Substitutions in an antibody Fv designed against YajD

The target is the putative HNH nuclease YajD, or possibly one domain of it.

Target sequence: MPKHPCKVSHCKQLVDYSKLYCATHEHIGIKRKQEQADRYNERVRNNEYNKQYTKFYQSSVWKQTRMTKLLAQPLCEECLKHNNVTQGQIVHHIIEIRDDWDKRVDQNNLETICRECHNKHHKRKWRD

Starting Fv, with heavy (HC) and light (LC) chains each numbered sequentially: VH: EVQLVQSGAEVKKPGSSVKVSCKASGGTFRASRISWVRQAPGQGLEWMGVIYPVLGKADYAQKFQGRVTITADESTSTAYMELSSLRSEDTAVYYCAREFFSARSKKGGYWGQGTLVTVSS VL: NFMLTQPHSVSESPGKTVTISCTRSSGSILSVYVQWYQQRPGSAPTTVIYRQNYRPSGVPDRFSGSIDSSSNSASLTISGLKTEDEADYYCQSLDVSLRSYVFGGGTKLTVL

Every structure and outcome here reflects a computed view of the interface, and none is a laboratory measurement.

Trial 1 changes HC Tyr52 to Met, and predicted affinity falls relative to the starting design, which serves as the reference. The tyrosine hydrogen-bonds to the backbone of target Leu71. Methionine has no hydroxyl and instead rests against target Pro74 and Leu75, apparently a poor exchange for that bond.

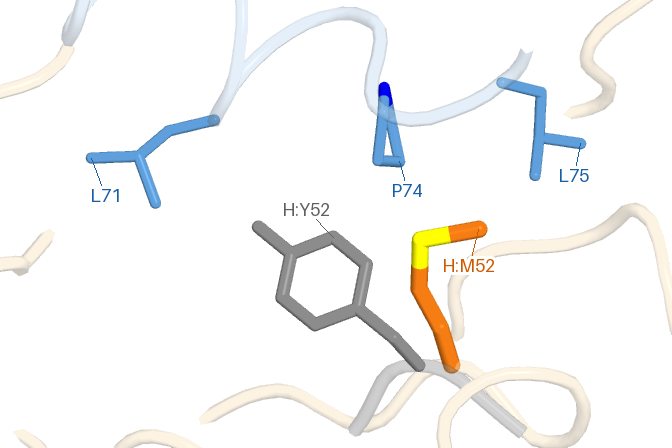
HC Tyr52 to Met near target Leu71, Pro74 and Leu75, with the old side chain gray, the new one orange and target residues blue. Here and below, any dashes link polar atoms that lie close in one sampled model; the description keeps to bonds found in a majority of the models.

Trial 2 combines HC Glu99 to Phe, HC Phe101 to Leu and LC Leu94 to Ser, and is computed to be strongly unfavorable. In the reference, HC Glu99 makes no consistent contact, HC Phe101 lies across target Ala72 to Leu75, and LC Leu94 meets target Thr68 and Leu71. The variant cannot be placed reliably on the target, so its contacts offer no explanation.

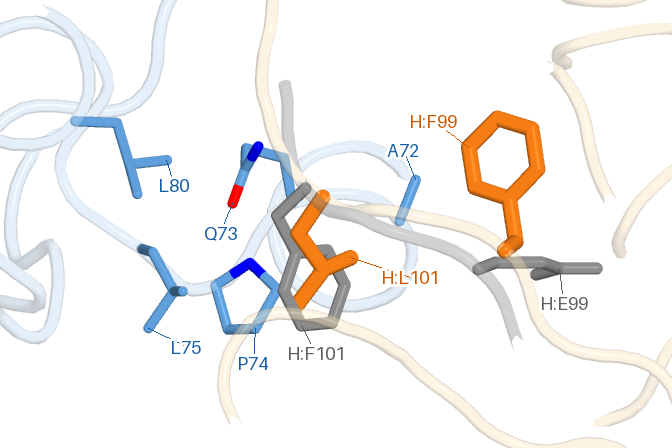
HC Phe101 to Leu and Glu99 to Phe, with target Ala72 to Leu75 and Leu80.

In trial 3, LC Leu30 to Tyr, Ser31 to Glu and Leu94 to Met leave predicted affinity about unchanged, and the reference stands. The methionine preserves packing with target Thr68 and Leu71. Hydrogen bonds to target Gln107 and Lys69 disappear, perhaps offset by a new one from the glutamate to target Gln64.

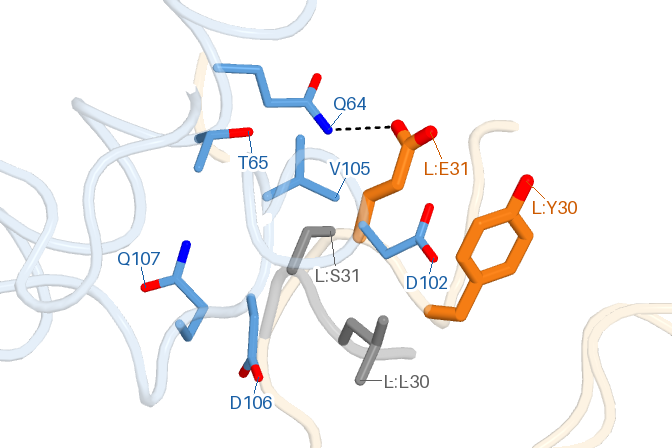
LC Ser31 to Glu and Leu30 to Tyr, with target Gln64, Val105, Asp106 and Gln107.

LC Val96 to Arg, in trial 4, is expected to reduce affinity sharply. Valine fits against Gln64, Met67 and Thr68 on a target helix, whereas arginine retains only Gln64. A long, charged side chain probably suits this close-packed site poorly. HC Arg104 also comes near the similarly charged target Lys81.

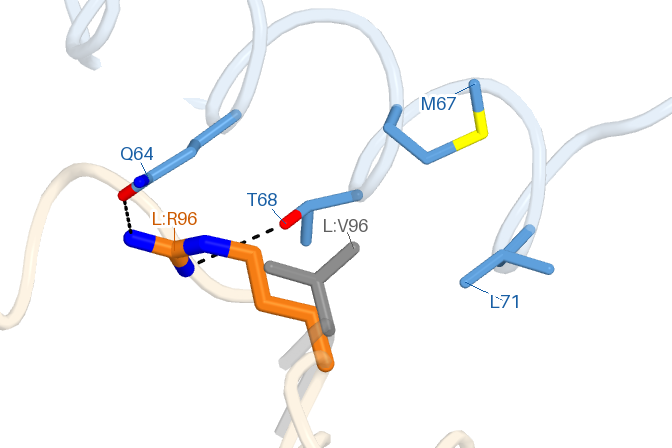
LC Val96 to Arg, with target Gln64, Met67, Thr68 and Leu71.

Trial 5 introduces HC Arg30 to Asn, HC Tyr52 to Gly and LC Arg51 to Ile, and the predicted effect is negative. Isoleucine removes a positive charge near target Lys69, but glycine gives up the hydrogen bond to target Leu71, and LC Leu30 loses its backbone pairing with target Gln107. These losses may outweigh both the charge relief and new packing by HC Pro53 against target Pro74 and Leu75.

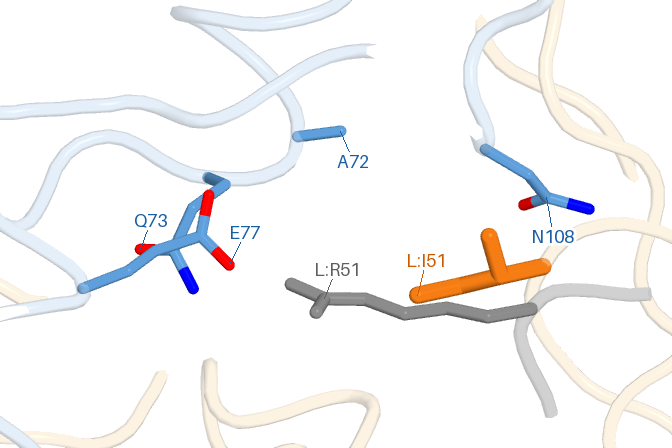
LC Arg51 to Ile, with target Ala72, Gln73, Glu77 and Asn108.

Trial 6 tests LC Leu94 to Ser alone, and predicted affinity falls. The small, polar serine only grazes target Thr68 and no longer reaches Leu71, suggesting that this helix face needs a larger nonpolar partner.

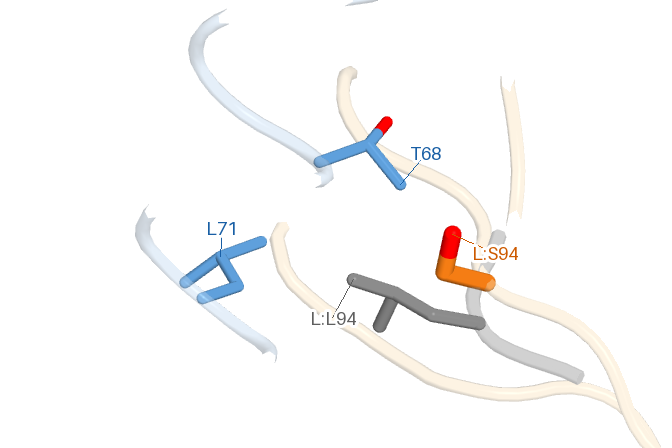
LC Leu94 to Ser, with target Thr68 and Leu71.

Trial 7, LC Leu94 to Ile, is also computed to be unfavorable. Although similarly hydrophobic, isoleucine loses target Thr68 and Leu71 and merely brushes Ala72. Leucine and methionine both reach the lost pair, so branching close to the backbone may be the difficulty.

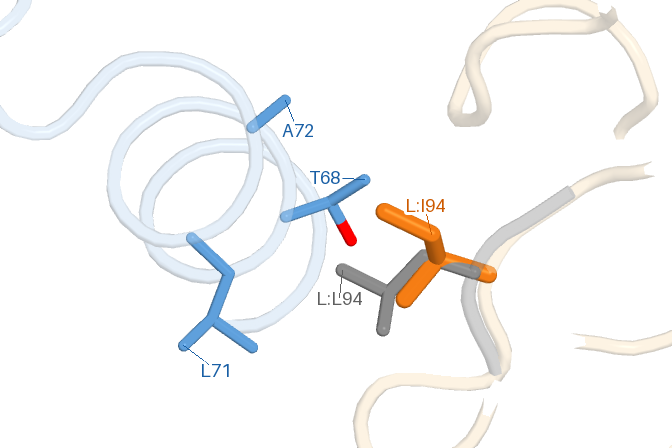
LC Leu94 to Ile, with target Thr68, Leu71 and Ala72.

Trial 8 makes LC Leu30 to Tyr, Val32 to Tyr and Tyr33 to Leu, with a roughly neutral predicted effect, and is not carried forward. LC Leu33 still touches target Gln107 but lacks the former tyrosine's hydrogen bonds to that residue and to Lys69. Compensation may come from LC Tyr32, which hydrogen-bonds to target Gln64, and LC Tyr30, which leans on target Val105.

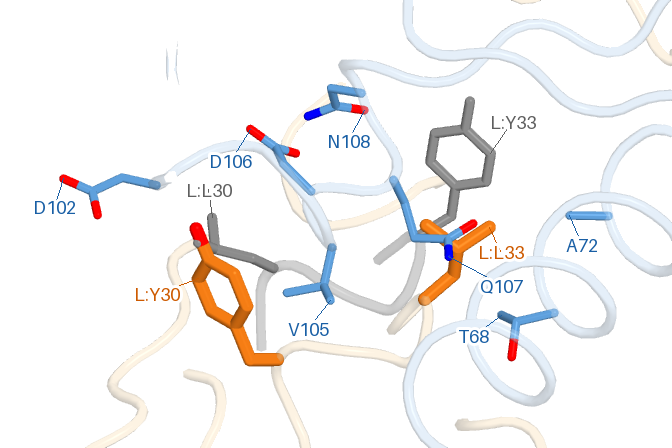
LC Tyr33 to Leu and Leu30 to Tyr, with target Ala72, Val105, Asp106 and Gln107.

In trial 9, HC Arg30 to Glu, LC Tyr33 to Lys and LC Tyr101 to Asn are expected to reduce affinity. Of the replaced residues, only LC Tyr33 has substantial contacts, and lysine keeps just its packing with target Gln107. LC Leu30 also loses its backbone bond to that residue. Unlike in trial 8, no new hydrogen bond appears, which may account for the difference.

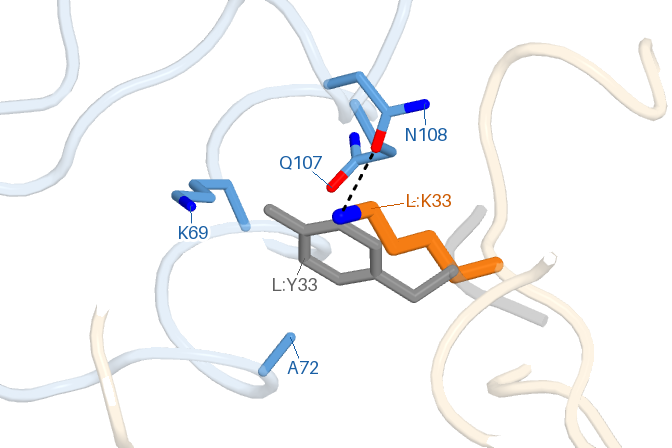
LC Tyr33 to Lys, with target Lys69, Ala72, Gln107 and Asn108.

Trial 10 changes HC Leu55 to Ile, and the predicted effect is negative. Leucine sits against Gln87 in a target loop, while isoleucine only skims it and Pro74. Several LC contacts are lost too. Since the side chains are isomers, shape is the likely cause.

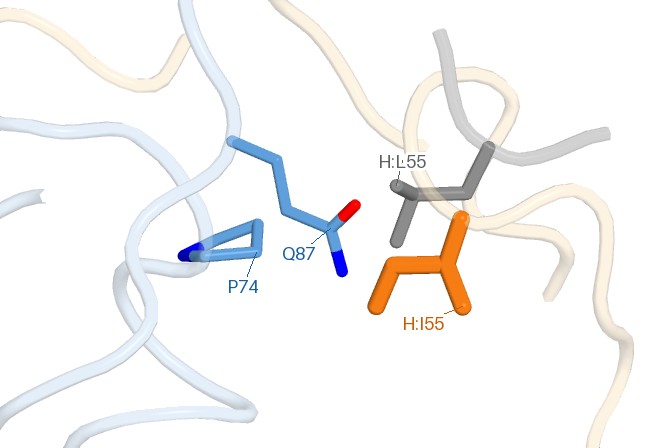
HC Leu55 to Ile, with target Pro74 and Gln87.

With HC Phe101 to Leu alone, in trial 11, predicted affinity rises, and the variant becomes the reference. Leucine keeps only target Leu75 from the ring's broad footprint, but its backbone now hydrogen-bonds to target Gln73. HC Arg33 gains a bond to the backbone of target Ala72, and LC Arg51 gains one to target Asn108. The smaller side chain may let the surrounding loops settle closer. The same substitution appears in trial 2, showing how a combination can conceal a favorable change.

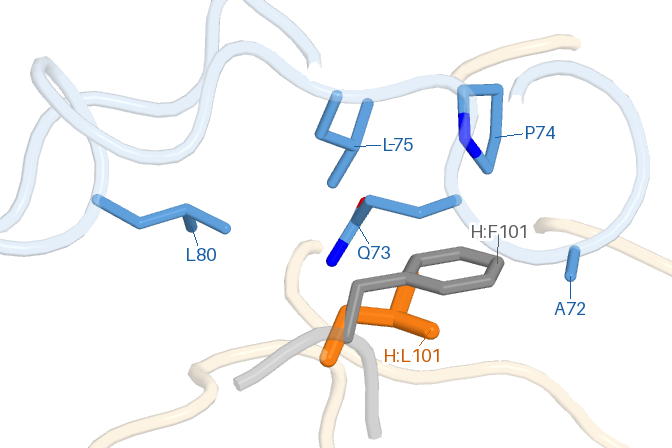
HC Phe101 to Leu, with target Ala72 to Leu75 and Leu80.

Trial 12 adds HC Ser102 to Phe, LC Arg51 to Leu and LC Tyr54 to Val, and is computed to be unfavorable. The phenylalanine packs against target Leu80, and LC Ser31 gains bonds to target Gln64 and Thr68. However, the hydrogen bonds from LC Arg51 to target Asn108 vanish, as do those of HC Arg33 and LC Tyr33. That polar network seems worth more than its replacements.

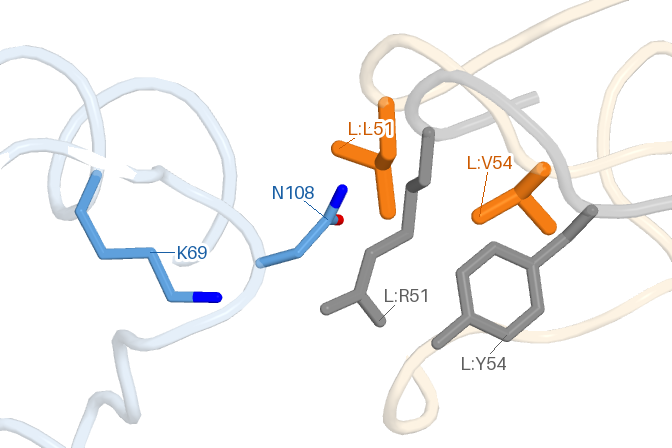
LC Arg51 to Leu and Tyr54 to Val, with target Lys69 and Asn108.

In trial 13, HC Ala103 to Pro, LC Val32 to Ile and LC Val96 to Ala are expected to enhance affinity, and all three join HC Leu101 in the reference. Where HC Ala103 scarcely reaches target Glu77, the proline ring lies against Glu77, Leu80 and Lys81 along a helix. LC Ile32 remains marginal, and LC Ala96 retains target Met67 and Thr68. Proline is a plausible source of the gain, but no variant isolates it.

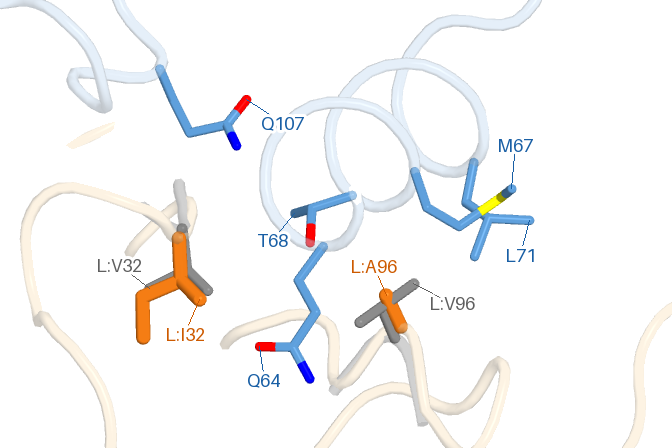
LC Val96 to Ala and Val32 to Ile, with target Met67, Thr68 and Gln107.

Trial 14, HC Leu101 to Tyr, leaves predicted affinity about level, so leucine stays. The ring covers target Ala72 to Leu75 while the backbone bond to Gln73 persists. Meanwhile, HC Tyr52 loses its bonds to the backbone of target Leu71 and Ala72 and its contact with Pro74, so gains and losses appear to cancel.

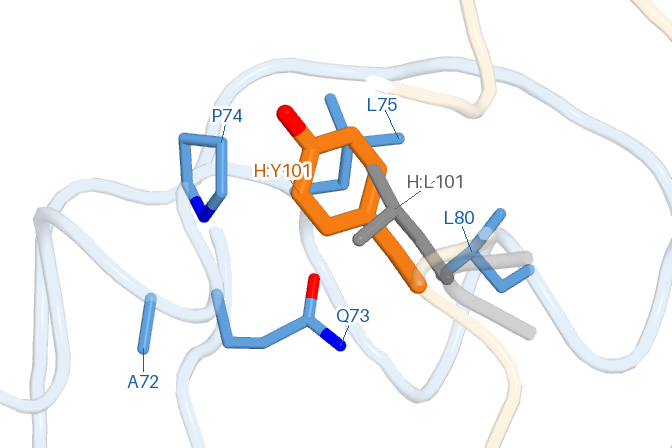
HC Leu101 to Tyr, with target Ala72 to Leu75 and Leu80.

Trial 15 changes LC Arg51 to Thr, and predicted affinity falls. Threonine removes the like charge near target Lys69 and keeps a backbone bond to target Asn108, but simple packing replaces the side-chain bond to that residue. LC Tyr33 also loses its bond to target Lys69. Arginine's hydrogen bonding probably outweighs its electrostatic cost.

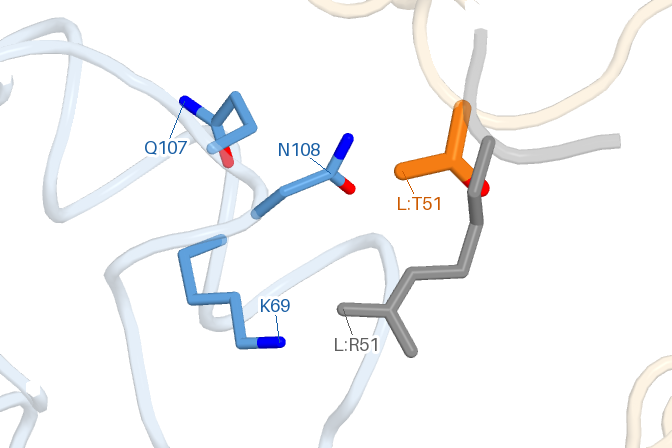
LC Arg51 to Thr, with target Lys69, Gln107 and Asn108.

The best design is that of trial 13, carrying HC Phe101 to Leu, HC Ala103 to Pro, LC Val32 to Ile and LC Val96 to Ala. Its interface is modelled with confidence, and its predicted affinity is far above that of the starting design.

Final sequence: VH: EVQLVQSGAEVKKPGSSVKVSCKASGGTFRASRISWVRQAPGQGLEWMGVIYPVLGKADYAQKFQGRVTITADESTSTAYMELSSLRSEDTAVYYCAREFLSPRSKKGGYWGQGTLVTVSS VL: NFMLTQPHSVSESPGKTVTISCTRSSGSILSIYVQWYQQRPGSAPTTVIYRQNYRPSGVPDRFSGSIDSSSNSASLTISGLKTEDEADYYCQSLDASLRSYVFGGGTKLTVL

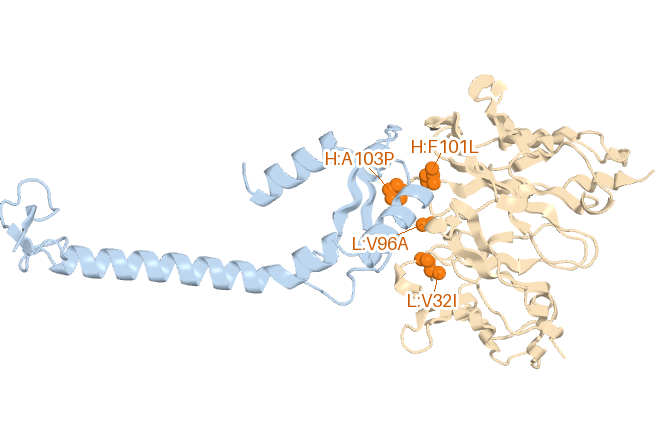
The whole final complex, with the target pale blue, the binder pale orange and side chains that differ from the start as orange spheres.

Against YajD, the predictions favor a binder that pairs hydrogen bonds with closely fitted nonpolar side chains. HC Tyr52 and Arg33 supply donors to the target backbone at Leu71 and Ala72, while LC Leu30, Ser31, Tyr33 and Arg51 hold the target loop at Val105 to Asn108. The region from LC 30 to 33 tolerates some rearrangement, possibly when a bond to target Gln64 compensates.

On the target helix around Met67, Thr68 and Leu71, the predictions favor leucine at LC 94 and a small nonpolar residue at LC 96. They also favor leucine at HC 55 beside target Pro74 and Gln87, leucine or tyrosine at HC 101 over target Leu75 and, less certainly, proline at HC 103 against target Glu77, Leu80 and Lys81. They disfavor isoleucine at HC 55 or LC 94, serine at LC 94, arginine at LC 96, and giving up the hydrogen-bonding side chains of HC Tyr52 or LC Arg51, even though the latter sits near a like charge.